# Shaping a minibinder for a Sphingomonas RelE/ParE toxin

The target is a RelE/ParE family toxin from a type II toxin-antitoxin system of Sphingomonas.

Target sequence: MHTVIETNAYLRAAKLAGVDDDERSAIVDLIAENPEAGDIMPGCGGARKLRVAREGGGKSGGYRVVTYFAGEAFPVFLLTVFPKNVKTNLTKDEQNTFAGACKRLTDGLGGR

Starting binder: SSEEFKRLLEEMADEMERLSRRYRELARRSRLPEEERMRRFLEDAMRIYAEFAPKMRRFPPQKAEVRGEGFAIRVAAPFQ

Computed backbone of the complex, before any changes:
């Protein structure tokens, strides 16, 4: 189990996606128990994308949660979330933001 | 001990909130790109976490949540 930090960008995205408080708690618990959950997104500096099932879903899909986990000495950061049925991937601008931020962090940790 | 753990978590969150506010003010003044603002917050949050983690490691696993401006912290396990 690990410390999970929900960033401002994540909290705003969760509100827009309609993630309720119970779902927020479930997502945090899942990631805290397995900080390396999901798959590394190519070209995004080590950020991961995790598919999370939506509770009460008579509607299709779930959520895609984007995380950054630098290693066991660090917390897991939740960067953004979106509903699968509205959007299949991050926008180009979103990818560039996460790729730039995460790549610089990963490169800095490696050089240190 | 649970109160002690939550107090340490709140102190860590207060440090992160101060940094978040500082970077927001800097971004407003100098038009810092969102990428750079995010990178700086993540980098400094990791440093703050490393400072507090040894103190918090002495407590058993517990769930606690603290919210600050622009983040929420939830802990579900002991620190390593």
């Amino acid at each position: 189990m690990h410390t999970v930090i929900e960033t401002n960008a994540y909290l705003r995205a969760a509100k827009l996606a309609g993630v309720d408080d119970d779902e927020r708690s479930a997502i945090v618990d899942l990631i805290a128990e397995n900080p390396e959950a999901g798959d590394i997104m190519p070209g995004c500096g080590g950020a991961r994308k995790l598919r999370v099932a939506r509770e009460g879903g008579g509607k299709s899909g779930g959520y895609r949660v984007v995380t950054y986990f630098a290693g066991e000495a660090f917390p897991v950061f939740l960067l953004t979330v979106f509903p699968k049925n509205v959007k299949t991937n991050l926008t180009k601008d979103e990818q560039n933001t996460f790729a730039g931020a995460c790549k610089r962090l990963t490169d800095g940790l490696g050089g240190r | 001990s649970s109160e002690e753990f939550k107090r340490l978590l709140e102190e860590m969150a207060d440090e992160m909130e101060r940094l978040s506010r500082r970077y927001r003010e800097l971004a407003r003044r100098s038009r810092l790109p969102e990428e750079e603002r995010m990178r700086r917050f993540l980098e400094d949050a990791m440093r703050i976490y490393a400072e507090f983690a040894p103190k918090m490691r002495r407590f058993p696993p517990q769930k606690a949540e603290v919210r600050g401006e622009g983040f929420a912290i939830r802990v579900a396990a002991p620190f390593q």

All structures and binding effects described here are computed predictions, not laboratory measurements.

## The second helix and its partners

Round 1 makes the binder mutations Glu36Phe, Met46Lys, Arg74Leu and Phe79Met. In the starting design, our first reference, Glu36 forms a salt bridge with target Arg104, and Met46 nestles among target Phe74, Phe77, Leu105 and Leu109. Arg74 meets target Val4, Ser25 and Val28, while Phe79 touches target Thr3.

Predicted binding is sharply reduced, and no reliable complex emerges. Putting a charged lysine in a hydrophobic pocket is a plausible cause, though any of the mutations could contribute.

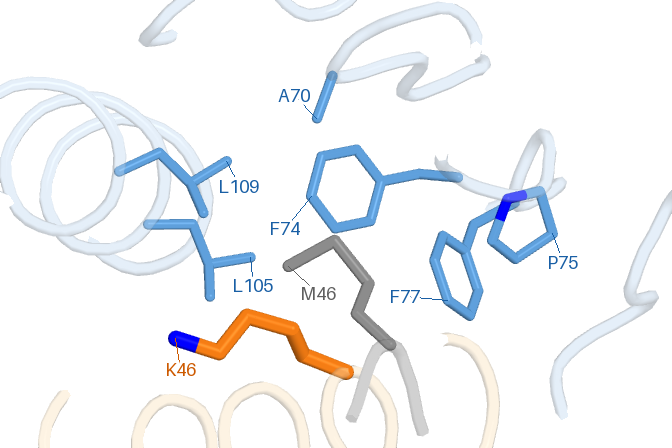
Met46Lys overlaid on the reference pose near target Phe74, Phe77, Leu105 and Leu109, with the old side chain gray, the new one orange and target residues blue. Throughout, dashed lines are the polar contacts of just the one model drawn; the text goes by what most predictions agree on, which may be fewer bonds.

Round 2 tries Leu42Phe, Tyr49Leu, Lys63Glu and Gly70Ala. On the binder's second helix, Leu42 rests against target Phe77, Leu79 and Leu105, and Tyr49 against target Thr3, Phe74 and Pro75. In the loops, Lys63 pairs with target Asp29, and Gly70 shares a backbone hydrogen bond with target Asn8.

The set is computed to be strongly unfavorable, leaving the binder's placement uncertain. Phenylalanine may crowd its site, and glutamate would probably repel target Asp29.

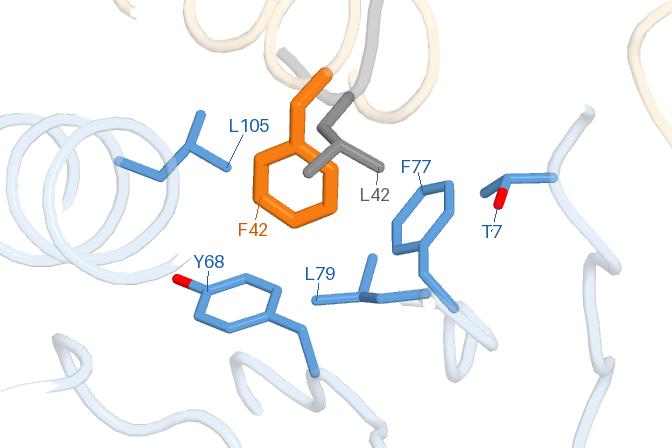
Leu42Phe overlaid on the reference pose beside target Phe77, Leu79 and Leu105.

Round 3 combines Glu35Ala, Met38Leu, Leu42Met and Glu43Leu, all on the second helix. Glu35 and Met38 both touch target Thr97 and Ala101, with Glu35 also bridging to target Arg104. Leu42 and Glu43 both meet target Leu105.

The modelled interface improves, and this design becomes the reference. Leu38 adds contacts with target Thr7 and Leu79, Met42 trades target Leu79 for Ala101, and Leu43 extends to target Gly108 and Leu109. Ala35 sits against target Thr97 and Gly100, while binder Arg39 now hydrogen bonds to the target backbone at Gly100, Ala101 and Lys103. Together, the broader hydrophobic fit and new hydrogen bonds seem to outweigh the lost salt bridges to target Arg104.

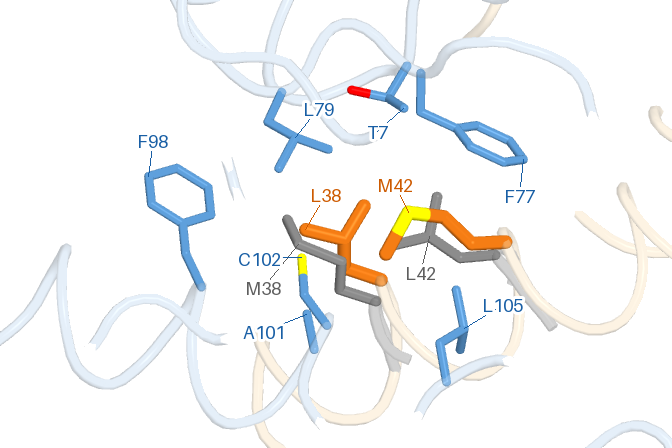
Leu42Met and Met38Leu among target Thr7, Phe77, Leu79, Phe98, Ala101 and Leu105.

## The strands and their loops

Round 4 introduces Arg47Gln, Glu65Arg, Phe71Ala and Pro78Asp. Arg47 hydrogen bonds to the backbone of target Gly108, and Glu65 lies near the similarly charged target Glu6. Phe71 only grazes the target around Glu6 and Leu11, as Pro78 does target Met1.

These mutations are predicted to weaken binding greatly, with no dependable docking. Any relief of charge repulsion is apparently insufficient; perhaps Phe71 supports the binder's own fold.

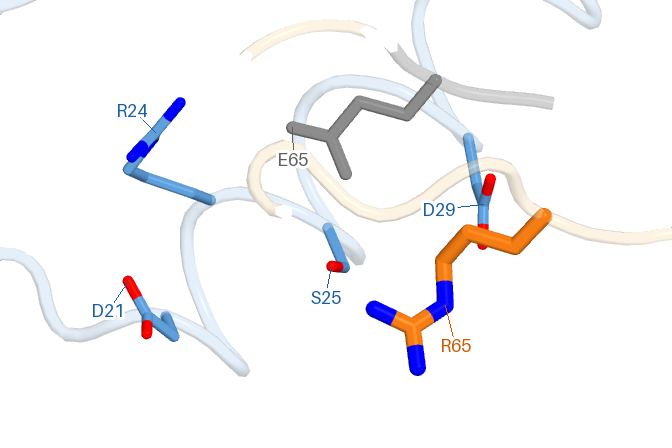
Glu65Arg superimposed on the reference pose, with target Asp21, Arg24, Ser25 and Asp29.

In round 5, the mutations are Met16Leu, Ala35Gly, Arg74Leu and Ala77Ser. Met16, on the first helix, touches target Ile5; Ala35 meets target Thr97 and Gly100; and Ala77 brushes target Met1. Arg74, on the second strand, pairs its backbone with target Val4, hydrogen bonds to target Ser25 and leans on target Val28.

Predicted binding falls steeply, and the complex is unresolved. Leucine cannot make arginine's side-chain hydrogen bonds, and glycine tends to loosen helices, so both are suspects.

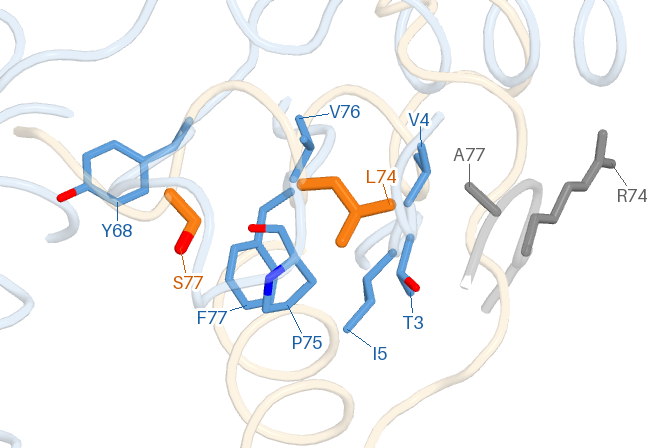
Arg74Leu and Ala77Ser overlaid on the reference pose, with target Thr3, Val4, Ile5 and Pro75.

Round 6 applies Lys63Tyr, Arg67Ala and Arg74Ala. Lys63 supplies the salt bridge to target Asp29, Arg67 sits near the positive target Arg24, and Arg74 reaches target Ser25 and Val28.

The result is computed to be highly unfavorable, without a trustworthy binding mode. Losing the salt bridge and the long side chain at binder position 74 likely costs more than easing repulsion gains.

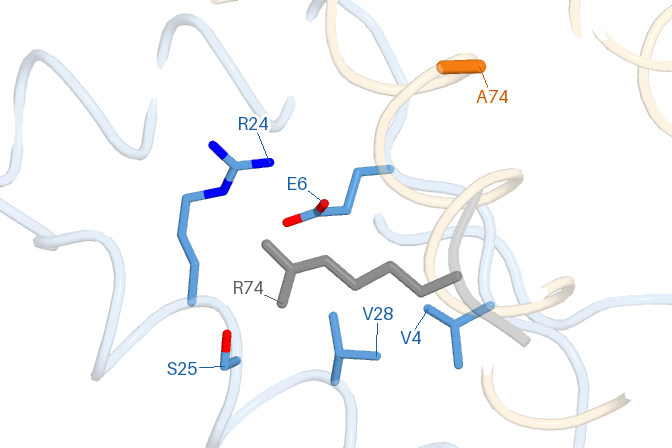
Arg74Ala placed on the reference pose near target Val4, Glu6, Ser25 and Val28.

Round 7 brings Leu43Lys, Arg74Trp and Gln80Arg. Leu43 covers target Leu105, Gly108 and Leu109, Arg74 spans target Val4, Ser25 and Val28, and Gln80 skims target Glu72 and Ala73.

Predicted binding is essentially unchanged, so the reference stays. Trp74 keeps the backbone pairing, lies against target Ser25 and Val28, and hydrogen bonds to target Glu6. Lys43 retains only target Leu105, and Arg80 has no lasting partner. A large hydrogen bond donor may be what position 74 needs, although gains and losses could be cancelling.

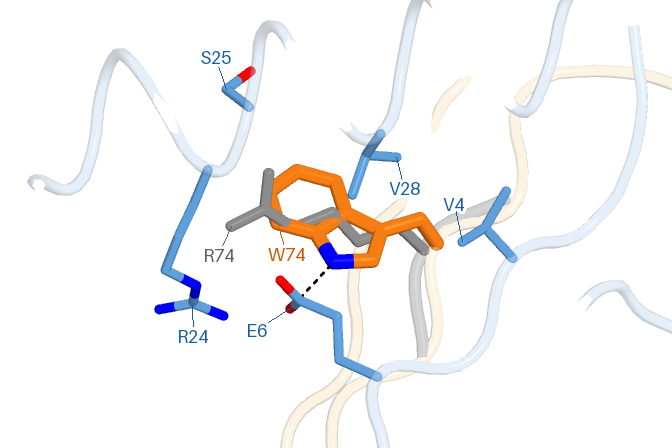
Arg74Trp beside target Val4, Glu6, Arg24, Ser25 and Val28.

Round 8 alters the second strand with Phe71Glu, Ala72Pro and Val75Leu. Ala72 pairs backbone to backbone with target Glu6. Phe71 lightly touches the same region, and Val75 brushes target Thr3.

The modelled interface deteriorates severely, leaving no clear arrangement to inspect. Proline lacks the amide hydrogen used in strand pairing, which makes it a likely contributor.

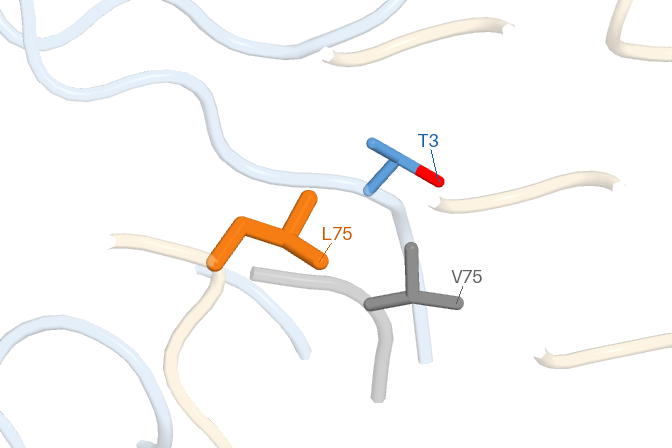
Val75Leu superimposed on the reference pose next to target Thr3.

Round 9 changes the loops through Gly70Lys, Ala77Glu and Phe79Trp. Gly70 bonds to the backbone of target Asn8, while Ala77 and Phe79 make glancing contact with target Met1 and Thr3, respectively.

This trio is predicted to weaken binding substantially, and the binder finds no convincing position. Glycine may permit a turn that lysine makes less comfortably, but its role is not isolated.

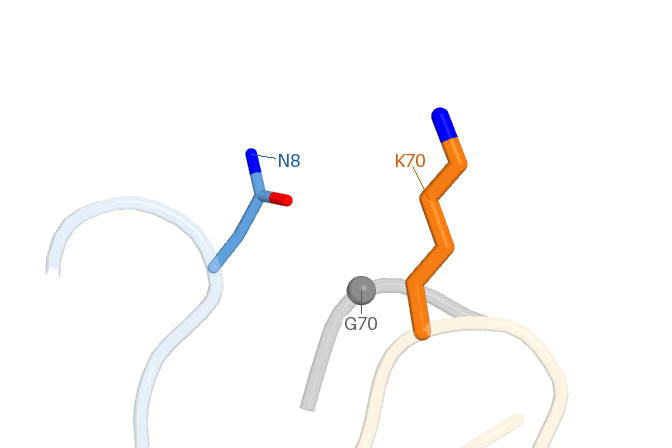
Gly70Lys overlaid on the reference pose by target Asn8.

## The helix face and the strand edge

Round 10 tests Ala35Arg, Leu43Asp, Met46Glu and Arg74Ser. Ala35 adjoins target Thr97 and Gly100, and Leu43 and Met46 cover the patch around target Leu105 and Leu109. Arg74 reaches target Ser25 and Val28.

Predicted binding is greatly reduced. Asp43 loses steady contact, Glu46 lets go of both target leucines, Arg35 touches only target Thr97, and Ser74 keeps just its backbone bond. Acidic groups probably suit this oily patch poorly, since they must shed water with little compensation.

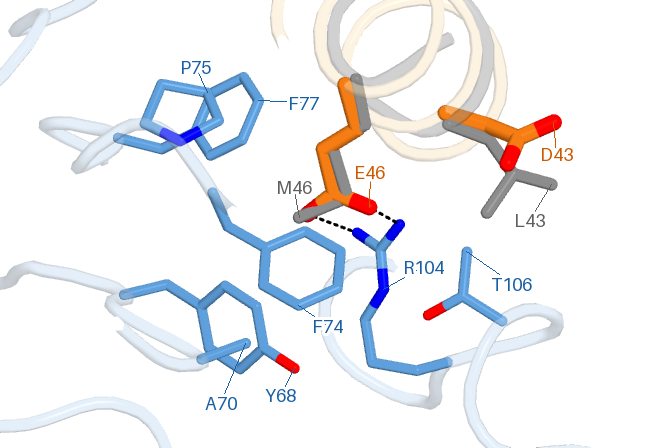
Met46Glu and Leu43Asp with target Tyr68, Phe74, Pro75, Phe77 and Arg104.

Round 11 consists of Arg21Ile, Arg31Gly and Ala72Thr. Neither Arg21, in the first helix, nor Arg31, in the following loop, consistently touches the target. Ala72 pairs with target Glu6.

The combination is predicted to strengthen binding greatly, and all three mutations enter the reference. Thr72 keeps alanine's contacts. Elsewhere, binder Met42 gains target Leu79, binder Tyr49 hydrogen bonds to target Thr3, and binder Glu65 no longer sits close to target Glu6. These shifts do not clearly explain so large a gain. Threonine's preference for strands and glycine's freedom in loops might help the binder adopt its bound shape.

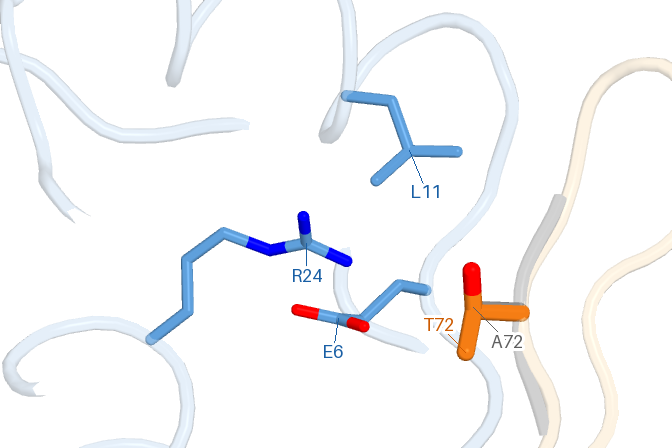
Ala72Thr alongside target Glu6, Leu11 and Arg24.

Round 12 joins Ser20Ala and Tyr49Phe with the reversions Ala35Glu and Thr72Ala. Ser20 has no regular target partner, Tyr49 bonds to target Thr3, Ala35 abuts target Thr97 and Gly100, and Thr72 pairs with target Glu6.

The modelled interface deteriorates markedly. Phe49 preserves the ring contacts but lacks the hydrogen bond, and Ala72 loses its backbone pairing. Glu35 leaves target Gly100, while binder Arg39 loses its bonds to target Gly100, Ala101 and Lys103. Both helix and strand appear less well seated.

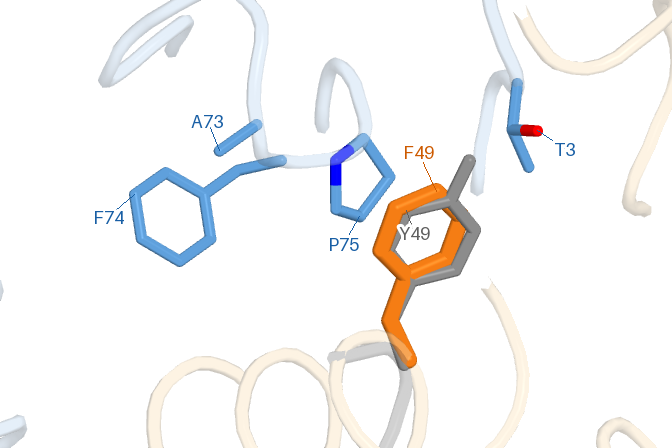
Tyr49Phe among target Thr3, Ala73, Phe74 and Pro75.

Round 13 makes Ala35Glu, Arg47Phe, Pro78Ala and Phe79Tyr. Ala35 lies against target Thr97 and Gly100, and Arg47 bonds to target Gly108. The two tail residues have no persistent target contact.

Computed binding is far weaker. The binder adopts a different pose in which none of the new residues steadily engages the target. Changing both ends of the helix's contact surface may dislodge it.

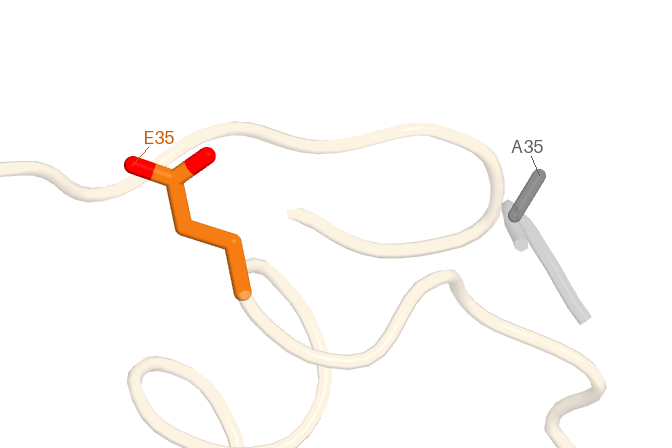
Ala35Glu with the reference binder overlaid on the new pose, and no target residue near enough to draw.

Round 14 tries Arg47Tyr, Gln62Arg and Gly70Asn. Arg47 and Gly70 bond to the target backbone at Gly108 and Asn8, respectively, while Gln62 has no stable target partner.

Predicted binding is reduced. Both bonds survive, and Tyr47 and Asn70 even add packing against target Leu109 and Asn8. However, binder Arg39 loses its bonds to target Gly100 and Ala101, suggesting that the local gains come at a price farther along the interface.

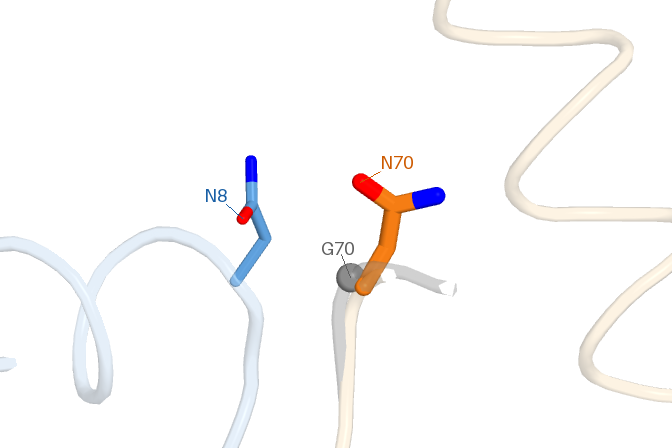
Gly70Asn next to target Asn8.

## The hydrophobic center and its rim

Round 15 combines Met42Phe, Met46Tyr and Phe71Val. Both methionines touch target Phe77 and Leu105, with Met42 also reaching target Tyr68, Leu79 and Ala101. Phe71 skims target Ile5, Glu6 and Leu11.

These changes are computed to be very unfavorable, and the binder shifts to another pose. Phe42 now meets target Ile5 and Pro75, Tyr46 has no steady contact, and Val71 grazes target Glu6. Rigid rings may be unable to follow a surface that flexible methionines fit.

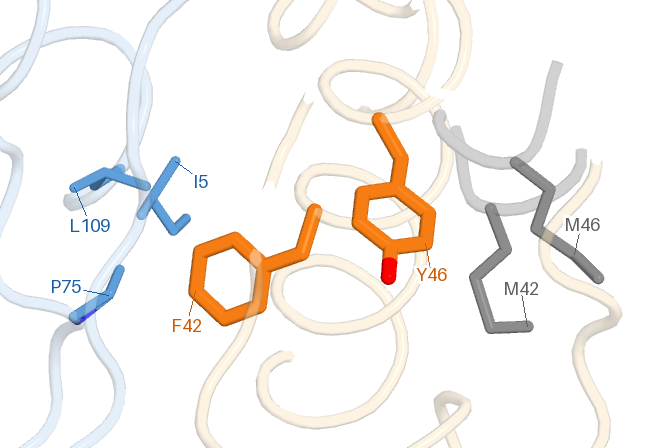
Met42Phe and Met46Tyr with the reference binder overlaid on the new pose, showing target Ile5, Pro75 and Leu109.

Round 16 introduces Phe5Gln, Leu43Gln, Ala76Ile and Phe79Glu. Phe5 touches target Met1, Leu43 covers target Leu105, Gly108 and Leu109, and Ala76 pairs with the backbone of target His2. Phe79 has no lasting target contact.

Predicted binding drops heavily. Ile76 meets target Val28 and Ala32 but gives up the backbone pairing, Gln5 disengages, and Gln43 holds only target Leu105. Bulk at position 76 may pull the strand out of line, compounding the lost hydrophobic contacts.

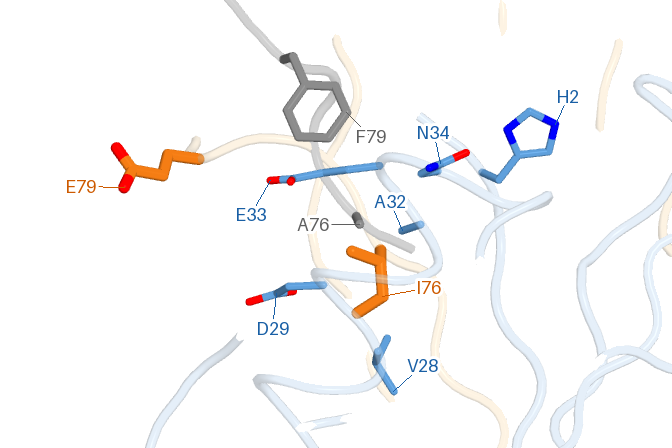
Ala76Ile and Phe79Glu with target His2, Val28, Asp29 and Ala32.

In round 17 come Glu34Gln, Arg39Glu, Pro61Tyr and Ala76Ser. Glu34 forms a salt bridge with target Arg12, and Arg39 bonds to the target backbone at Gly100, Ala101, Lys103 and Arg104. Ala76 pairs with target His2, while Pro61 makes no consistent contact.

The set is predicted to weaken binding considerably. Glu39 gains a salt bridge to target Arg104 but cannot donate arginine's hydrogen bonds. Gln34 and Ser76 also lose their predecessors' bonds, and the new charge pair seems too little to compensate.

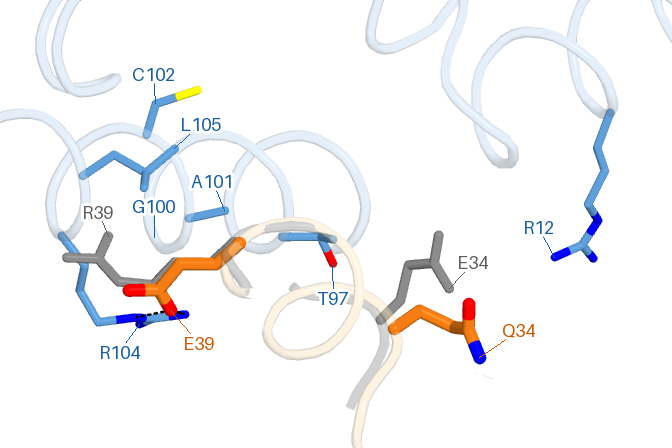
Arg39Glu and Glu34Gln near target Arg12, Gly100, Ala101 and Arg104.

Round 18 applies Leu43Asn, Met46Phe, Tyr49Gln and Gly70Lys. Leu43 and Met46 share target Leu105 and Leu109, Tyr49 lies against target Thr3, Ala73, Phe74 and Pro75, and Gly70 bonds to target Asn8.

Predicted binding is much reduced, with no credible placement of the binder. Lost hydrophobic coverage and a strained loop are both possible causes.

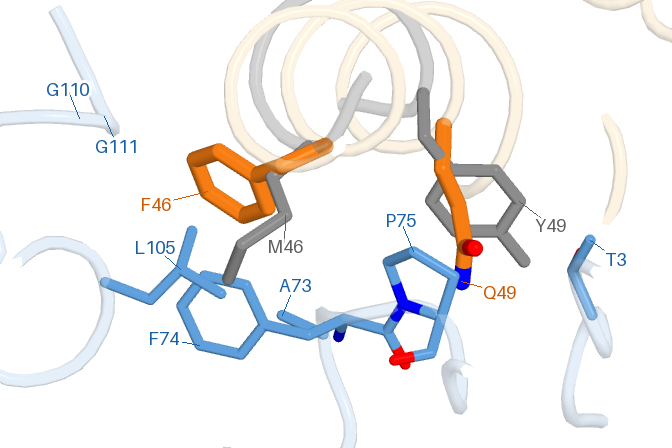
Met46Phe and Tyr49Gln overlaid on the reference pose beside target Thr3, Phe74, Pro75 and Leu105.

## The whole interface

The best design comes from round 11, with predicted binding far stronger than at the start. It carries Arg21Ile, Arg31Gly, Glu35Ala, Met38Leu, Leu42Met, Glu43Leu and Ala72Thr.

Final binder: SSEEFKRLLEEMADEMERLSIRYRELARRSGLPEAERLRRFMLDAMRIYAEFAPKMRRFPPQKAEVRGEGFTIRVAAPFQ

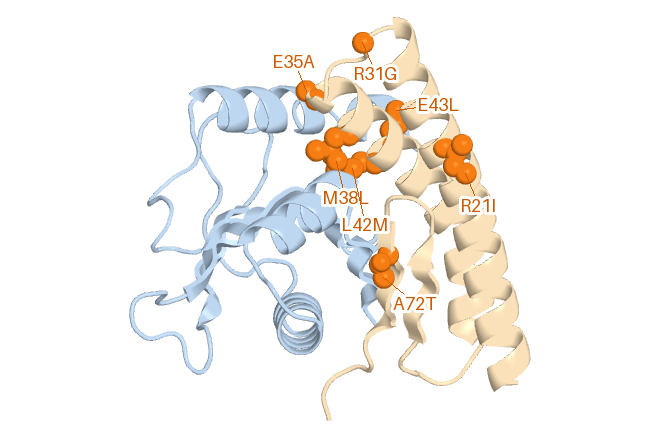
The final complex, with the target pale blue, the binder pale orange and side chains that differ from the start as orange spheres.

Because mutations always come in groups, preferences at single positions are inferences. The predictions favor a helix that lays aliphatic side chains, the binder's Leu38, Met42, Leu43 and Met46, across target Phe77, Leu79, Phe98, Leu105 and Leu109. Around that center, they favor a small Ala35, an Arg39 and Arg47 that donate hydrogen bonds to the target backbone, and a Tyr49 offering both ring and hydroxyl.

They also favor a binder strand paired with the target from His2 to Asn8, with flexible Gly70, strand-forming Thr72, small Ala76 and a large hydrogen bond donor, arginine or possibly tryptophan, at position 74. At the rim, binder Glu34 and Lys63 complement target Arg12 and Asp29.

The predictions argue against charge at binder position 46, acid at 39 or 43, aromatic rings at 42 or 46, and proline in the pairing strand. They also disfavor variants that gain side-chain contacts while losing hydrogen bonds to the target's backbone.